# Mutations in a minibinder against a Solidesulfovibrio response regulator

The target was a Solidesulfovibrio response regulator, a protein with CheY-like receiver, AAA-type ATPase and DNA-binding domains. The sequence used may represent just one domain.

Target sequence: MEHCVNRPKATLCIAERNANIRELLRREFAREGYGVVTAGSGAEVLMRLASPVGVDLLVLDDEIADPDGGSLVPLLTRLYPELAVVLHVYAGADAAGQGLRQVEKGGDFERLKAVVGEVLGAQAQAK

Starting sequence of the 65-residue minibinder: DEEERQMKEAVKLAVRIIRKGDEEDEESFRRMLREKFKEYGISEKYFKIAYRILSKAVARRERRR

In silico complex, binder last:
Amino acid sequence: MEHCVNRPKATLCIAERNANIRELLRREFAREGYGVVTAGSGAEVLMRLASPVGVDLLVLDDEIADPDGGSLVPLLTRLYPELAVVLHVYAGADAAGQGLRQVEKGGDFERLKAVVGEVLGAQAQAK
Amino acid sequence: DEEERQMKEAVKLAVRIIRKGDEEDEESFRRMLREKFKEYGISEKYFKIAYRILSKAVARRERRR
Repeated sequence: MEHCVNRPKATLCIAERNANIRELLRREFAREGYGVVTAGSGAEVLMRLASPVGVDLLVLDDEIADPDGGSLVPLLTRLYPELAVVLHVYAGADAAGQGLRQVEKGGDFERLKAVVGEVLGAQAQAK
Repeated sequence: DEEERQMKEAVKLAVRIIRKGDEEDEESFRRMLREKFKEYGISEKYFKIAYRILSKAVARRERRR
């Protein structure tokens, strides 16, 4: 992956089904100093998380399903219980019962970037 | 394309084995995954990553005694 050659402040996995939105998000977070890997499917998410590079936070589009057609969140909770996950959802989506931070898809990514920073900051304070 | 298809199939097979919840040992899981790779014609180059995913779930379950 051709990201920053220096150690980034954190490594994100951006899981978004739409290739154009995925590239826009990659650029936005890379500009903020994050290492970024991307995924267009649940299989790719699992591949990225299994990589030795390590992923500190996953931004997960709610249209991304696990490779067997179910919800990816329960699988991730089993495999990576300490992984920070921020859900990127369409307006009106009912994800309130999952206990994860949610950001509504919108016209720009400033709120998503703010929430990602908040979640990563909270993780660091909990140590 | 065919490489993307094979990578996705490899990961899918690992997830299915994880979901069975079997208490079989790690060597049995390795053998099952390799047999499925052969059955589905999946290139050996994807075995390492698929097995790493499977091993994560096996390690989480080995706390039982």

The site on the target combined a largely nonpolar helical surface with an acidic loop. Ala43, Leu46, Met47 and Ala50 formed one helical patch, and Leu75, Arg78 and Leu79 formed another, followed by loop residues Tyr80 and Pro81. In the acidic loop, Asp66 and Asp68 flanked Pro67. The starting binder met this site with its helices 1 and 3.

Every structure and outcome described here came from computation, not from measurement. Each mutant was built on and compared with the baseline, meaning the best design up to that point.

## p.Val15Leu

The mutation p.Val15Leu, in binder helix 1, was predicted to weaken binding and was not kept. Val15 had rested against target Pro67 and Leu75, whereas the leucine mutant could not be placed reliably on the target. Leucine is also hydrophobic, but it is longer and branches farther from the backbone. Space here may have been limited, although no trustworthy structure was available to show a clash.

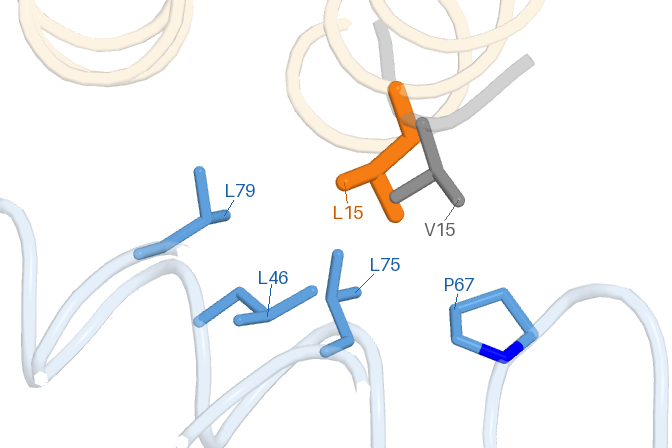
The p.Val15Leu mutation, with the old side chain in gray, the new one in orange, and target Leu46, Pro67, Leu75 and Leu79 in blue. Here and below, any dashes link polar atoms that lie close in one sampled model; the text goes by what most predictions agree on, which may be fewer bonds.

## p.Arg60Gln

In binder helix 3, p.Arg60Gln was predicted to strengthen binding, and this mutant became the baseline. Arg60 had hydrogen-bonded to the backbone of target Arg78 and lain against Pro81. Gln60 gave up that bond but contacted both Leu79 and Pro81 of the target, while binder Ile18 lost its packing against Leu79. A shorter, neutral side chain may have fitted this edge better, and it removed a positive charge near target Arg78.

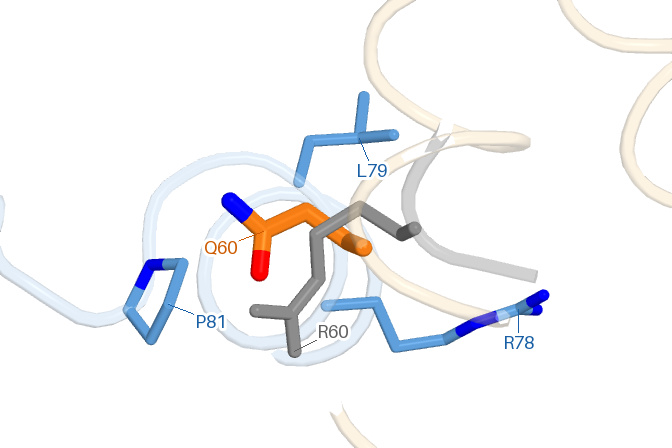
Binder p.Arg60Gln beside target Arg78, Leu79 and Pro81.

## p.Ala57Gly

Weaker binding was predicted for p.Ala57Gly, also in helix 3, so alanine stayed. Both residues only grazed target Leu79, and the contacts did not explain the difference. Glycine favors helices much less than alanine does, so the cost may have lain in the stability of the binder's own helix.

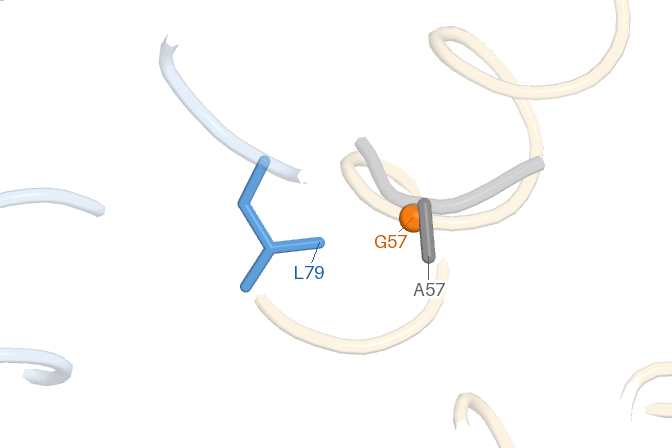
Binder p.Ala57Gly with target Leu79.

## p.Lys8Ile and p.Ile49Leu

Together, p.Lys8Ile in helix 1 and p.Ile49Leu in helix 3 were predicted to weaken binding greatly, and neither was retained. Binder position 8 contacted target Ala43 with either side chain. Binder Ile49 had reached target Met47 and Ala50, but Leu49 reached only Met47. Altered branching at position 49 could have spoiled the fit, or the loss of lysine's charge could have mattered; this mutant did not separate the two.

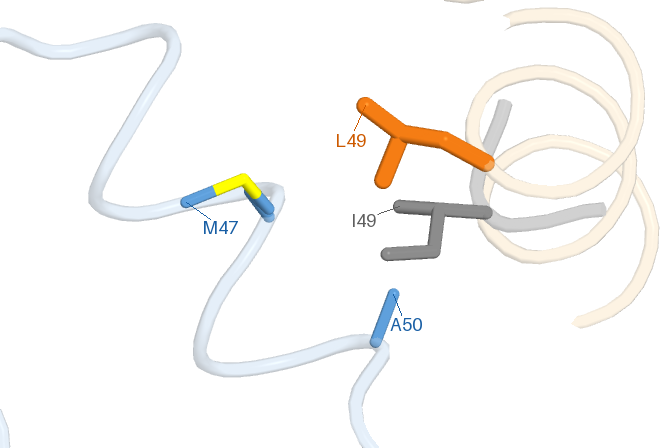
The p.Ile49Leu mutation next to target Met47 and Ala50.

## p.Met7Phe and p.Ile53Val

The pair p.Met7Phe in helix 1 and p.Ile53Val in helix 3 was predicted to weaken binding severely, leaving the baseline unchanged. Binder Met7 had covered target Ala43 and Met47, and binder Ile53 had met target Leu46 and Ala50. No dependable bound arrangement emerged for the mutant. Adding a rigid ring at one position while trimming the other plausibly disturbed the fit to this shared nonpolar patch.

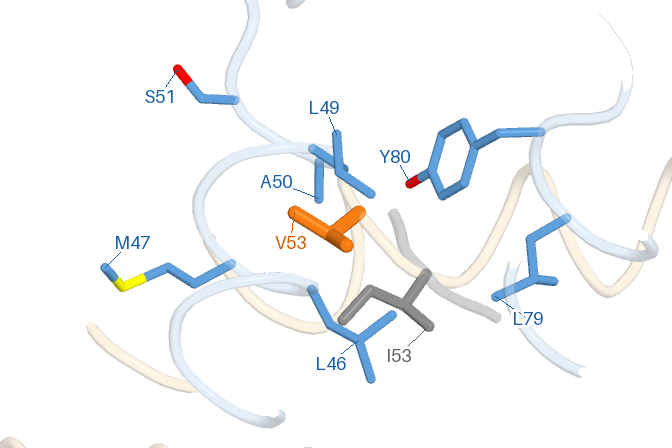
The p.Ile53Val mutation, with the mutant superposed on the earlier design's pose, near target Leu46, Met47, Ala50, Leu79 and Tyr80.

## p.Arg19Lys and p.Glu27Ala

Combining p.Arg19Lys in helix 1 with p.Glu27Ala in helix 2 was predicted to strengthen binding, and both were carried forward. Arg19 had formed a salt bridge with target Asp66, and Lys19 paired with both Asp66 and Asp68. Binder position 27 had no persistent target contact before or after. Fuller engagement of the acidic loop was a plausible explanation, though an indirect contribution from helix-favoring alanine could not be excluded.

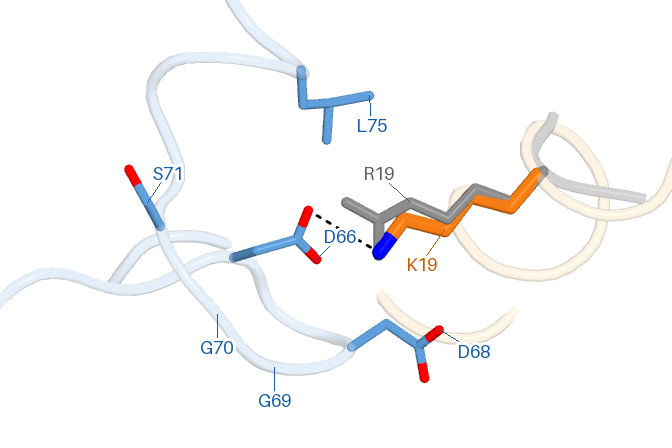
Binder p.Arg19Lys with target residues including Asp66, Asp68 and Leu75.

## p.Ile18Leu and p.Ile49Arg

Binding was predicted to weaken sharply with p.Ile18Leu in helix 1 and p.Ile49Arg in helix 3, and the pair was dropped. Ile18 had made a backbone hydrogen bond to target Arg78, while Leu18 merely brushed target Leu75 and Arg78. Arg49 lost isoleucine's contact with target Met47 and found no stable replacement.

Elsewhere, binder Glu4 gained a salt bridge to target Arg48, and binder Lys8 gained packing and a salt bridge with target Glu44. However, binder Ile53 left target Leu46, and binder Gln60 left target Leu79 and Pro81. This suggested a shifted interface in which new charge pairs did not make up for lost packing.

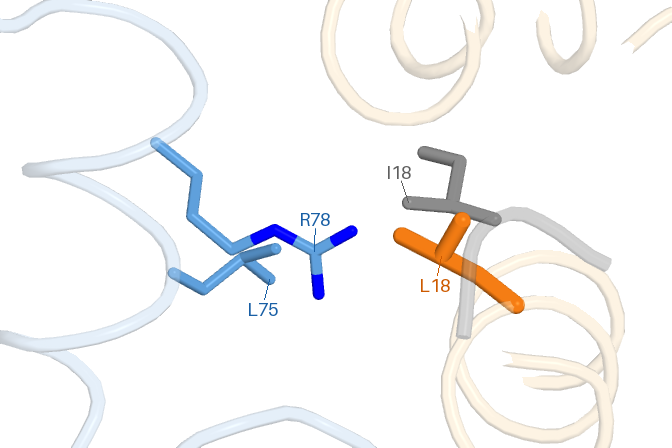
Binder p.Ile18Leu beside target Leu75 and Arg78.

## p.Lys12Arg

The helix 1 mutation p.Lys12Arg left predicted binding about the same and was not adopted. Arg12 preserved lysine's contact with target Pro67 and added packing and a salt bridge with Asp68. Because binder Arg16 and Lys19 already paired with that aspartate, another positive partner may have had little to add.

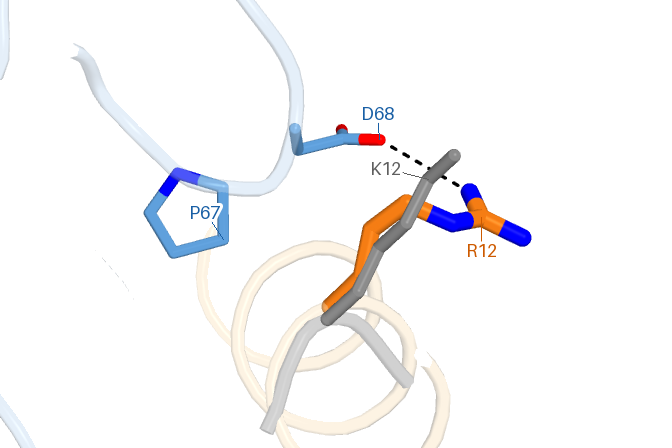
Binder p.Lys12Arg with target Pro67 and Asp68.

## p.Val11Ser and p.Lys56Met

A large weakening of binding was predicted for p.Val11Ser in helix 1 with p.Lys56Met in helix 3, so the baseline stood. Val11 had sat against target Ala43 and Leu46; Ser11 kept Ala43 but exchanged Leu46 for Pro67. Met56 contacted target Leu79 and Tyr80, as lysine had. Binder Ile18 gained packing against target Arg78, and binder Arg52 gained a hydrogen bond to the backbone of target Ala50. Placing a small polar residue on a hydrophobic surface was a likely cost, but removing the charge at position 56 may also have contributed.

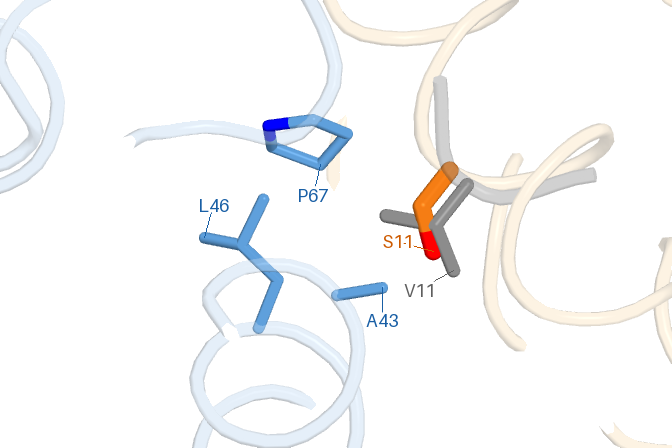
The p.Val11Ser mutation among target Ala43, Leu46 and Pro67.

## p.Val15Ile and p.Lys19Gln

The helix 1 mutations p.Val15Ile and p.Lys19Gln were predicted to weaken binding markedly and were discarded. In the baseline, Val15 had contacted target Pro67 and Leu75, and Lys19 had bridged to target Asp66 and Asp68. The mutant's position on the target was uncertain. Neutral glutamine cannot form salt bridges, and isoleucine, like leucine earlier, added bulk at position 15. Either change could have been responsible.

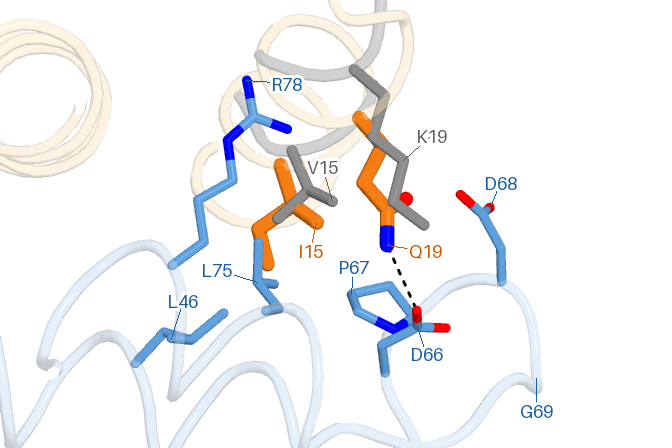
Binder p.Val15Ile and p.Lys19Gln with target residues including Asp66, Pro67, Asp68 and Leu75.

## p.Lys12Leu and p.Tyr46Trp

Stronger binding was predicted for p.Lys12Leu in helix 1 with p.Tyr46Trp in helix 3, making this mutant the baseline. Leu12 kept the contact with target Pro67 and extended to Asp68. Trp46 lightly touched target Met47, where tyrosine had made no consistent contact. Binder Asp22 also gained a salt bridge with target Arg78, while binder Val15 and Arg16 lost their packing against target Pro67 and Asp68, respectively. Leucine may have offered a better nonpolar cover for the proline ring, but neither mutation was tested alone.

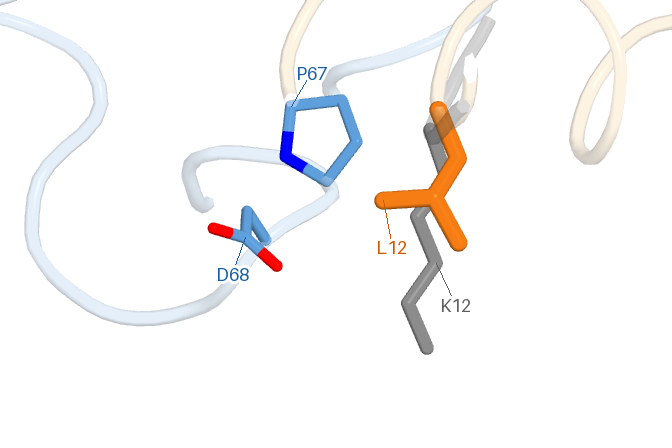
The p.Lys12Leu mutation beside target Pro67 and Asp68.

## p.Glu4Thr

Predicted binding was essentially unchanged by p.Glu4Thr, near the start of helix 1, and the baseline was retained. Neither side chain held a lasting contact with the target. Glu4 had lain near the like-charged target Glu44 in the starting design, but removing its charge brought no evident benefit here.

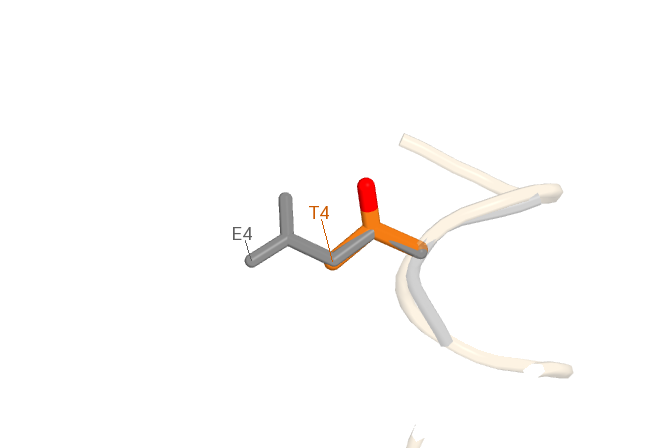
Binder p.Glu4Thr, with no target residue near enough to be drawn.

## p.Glu23Ser

In a binder loop, p.Glu23Ser was predicted to leave binding much as it was, and it was not carried forward. Neither glutamate nor serine engaged the target steadily, which probably explained the indifference to charge and size.

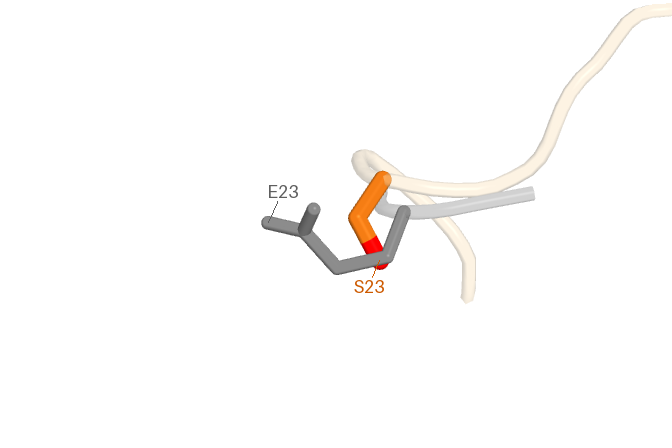
Binder p.Glu23Ser, too far from the target for any of its residues to appear.

## p.Lys8Gln, p.Arg16Tyr, p.Lys56Ser and p.Gln60Asn

The combination of p.Lys8Gln and p.Arg16Tyr in helix 1 with p.Lys56Ser and p.Gln60Asn in helix 3 was predicted to weaken binding greatly, and none was kept. Gln8 still met target Ala43, but Tyr16 lost arginine's salt bridge to target Asp68, and binder Leu12 also lost touch with that aspartate. Ser56 retained target Tyr80 but not Leu79. Asn60 stayed against target Pro81 and replaced packing on Leu79 with a hydrogen bond to its backbone. The penalty may have reflected a looser hold on the acidic loop together with shorter side chains around target Leu79.

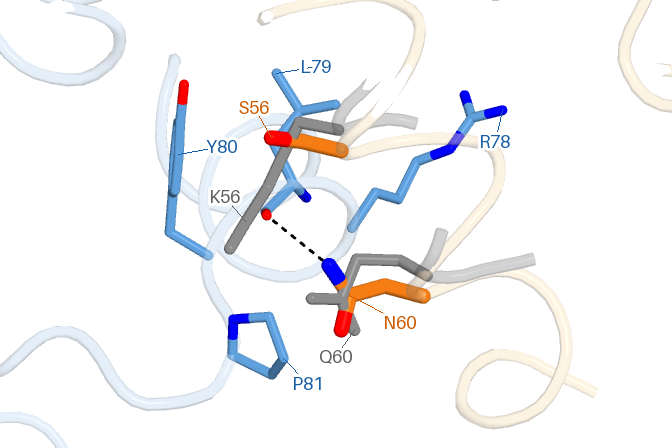
Binder p.Gln60Asn and p.Lys56Ser with target Arg78, Leu79, Tyr80 and Pro81.

## p.Val15Asn, p.Lys19Thr, p.Ile49Tyr and p.Arg52Phe

Far weaker binding was predicted when p.Val15Asn and p.Lys19Thr in helix 1 accompanied p.Ile49Tyr and p.Arg52Phe in helix 3, so the baseline held. Binder Val15, Ile49 and Arg52 had contacted target Leu75, Met47 and Pro52, respectively, and binder Lys19 had paired with target Asp66 and Asp68. The mutant yielded no reliable complex. It made a hydrophobic contact polar, removed a charge facing the acidic loop and introduced bulky rings, any of which might have disrupted the interface.

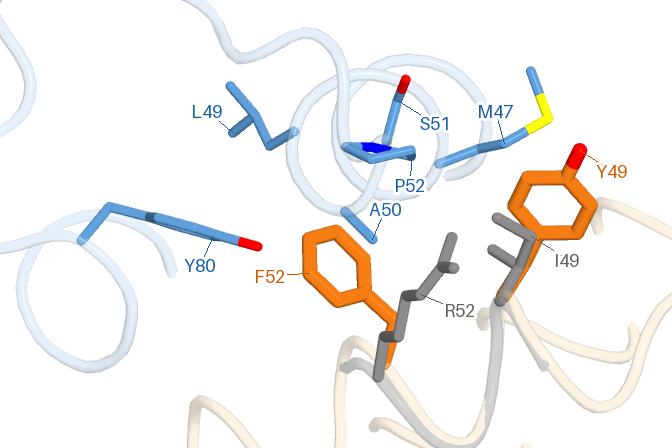
Binder p.Arg52Phe and p.Ile49Tyr, with the mutant overlaid on the earlier design's pose, near target Met47, Ala50, Pro52 and Tyr80.

## p.Glu4Thr, p.Ser28Gly, p.Phe29Leu and p.Ile49Val

Taken together, p.Glu4Thr in helix 1, p.Ser28Gly and p.Phe29Leu in helix 2, and p.Ile49Val in helix 3 were predicted to strengthen binding, and all entered the baseline. Binder positions 4, 28 and 29 had no sustained target contact in either design, and Val49 met target Met47 as isoleucine had. The contacts therefore did not account for the gain. Since p.Glu4Thr alone had been neutral, a subtler fit of the smaller, still beta-branched valine or an adjustment within helix 2 may have been involved.

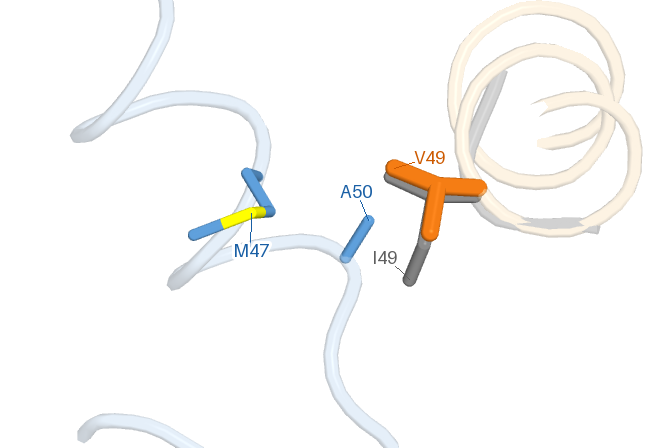
The p.Ile49Val mutation next to target Met47 and Ala50.

## p.Arg16Phe, p.Ile18Phe, p.Arg52Tyr and p.Lys56Val

With p.Arg16Phe and p.Ile18Phe in helix 1 and p.Arg52Tyr and p.Lys56Val in helix 3, binding was predicted to weaken severely, and the mutant was set aside. Binder Arg16 had formed a salt bridge with target Asp68, and binder Ile18 a backbone hydrogen bond with target Arg78. Binder Arg52 had lain along target Ala50 and Pro52, and binder Lys56 along target Leu79 and Tyr80. The mutant could not be positioned with confidence. Lost positive charge and the replacement of flexible side chains with stiffer ones were both possible causes.

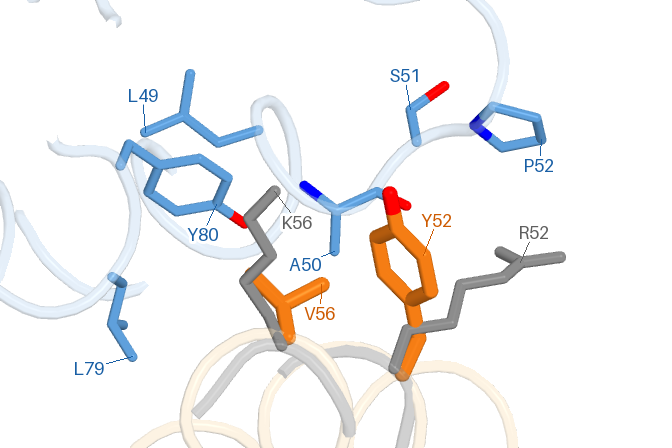
Binder p.Arg52Tyr and p.Lys56Val, with the mutant placed on the earlier design's pose, near target Ala50, Pro52, Leu79 and Tyr80.

## The resulting design

The best design overall carried p.Glu4Thr, p.Lys12Leu, p.Arg19Lys, p.Glu27Ala, p.Ser28Gly, p.Phe29Leu, p.Tyr46Trp, p.Ile49Val and p.Arg60Gln. It was predicted to bind far more strongly than the starting design, and its interface was modelled with confidence.

Final sequence: DEETRQMKEAVLLAVRIIKKGDEEDEAGLRRMLREKFKEYGISEKWFKVAYRILSKAVAQRERRR

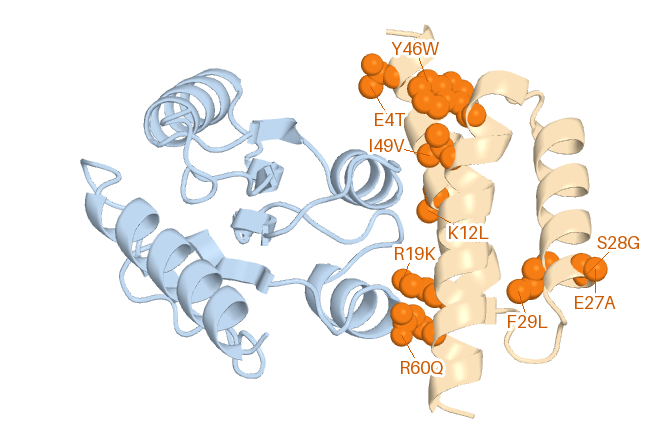
The whole final complex, with the target in pale blue, the binder in pale orange and the side chains that differ from the start as orange spheres.

## What the predictions favored

On the target's nonpolar helical surface, the predictions favored mostly modest-sized hydrophobic side chains. Binder Met7, Val11, Val49 and Ile53, joined by Trp46, covered target Ala43, Leu46 and Met47, while binder Val15 met target Leu75. At the target's acidic loop, the favored arrangement had binder Leu12 over Pro67, with positive binder Arg16 and Lys19 pairing with the aspartates.

Around target Arg78 to Pro81, the preferred design used the backbone hydrogen bond of binder Ile18, the long side chain of binder Lys56 and a neutral glutamine in place of arginine at position 60. Binder Arg52 supplied another long side chain against target Ala50 and Pro52.

Single mutants argued directly against leucine at binder position 15 and glycine at 57. The other warnings came from combined mutations and were less certain for any one position. The predictions disfavored designs with polar residues at 11 or 15, with leucine, arginine or tyrosine at 49, with aromatic rings at 7, 18 or 52, or without the positive side chains at 8, 16, 19 or 56. Extra salt bridges did not by themselves ensure stronger predicted binding, so the pattern to preserve was close nonpolar packing alongside charge pairing at the acidic loop.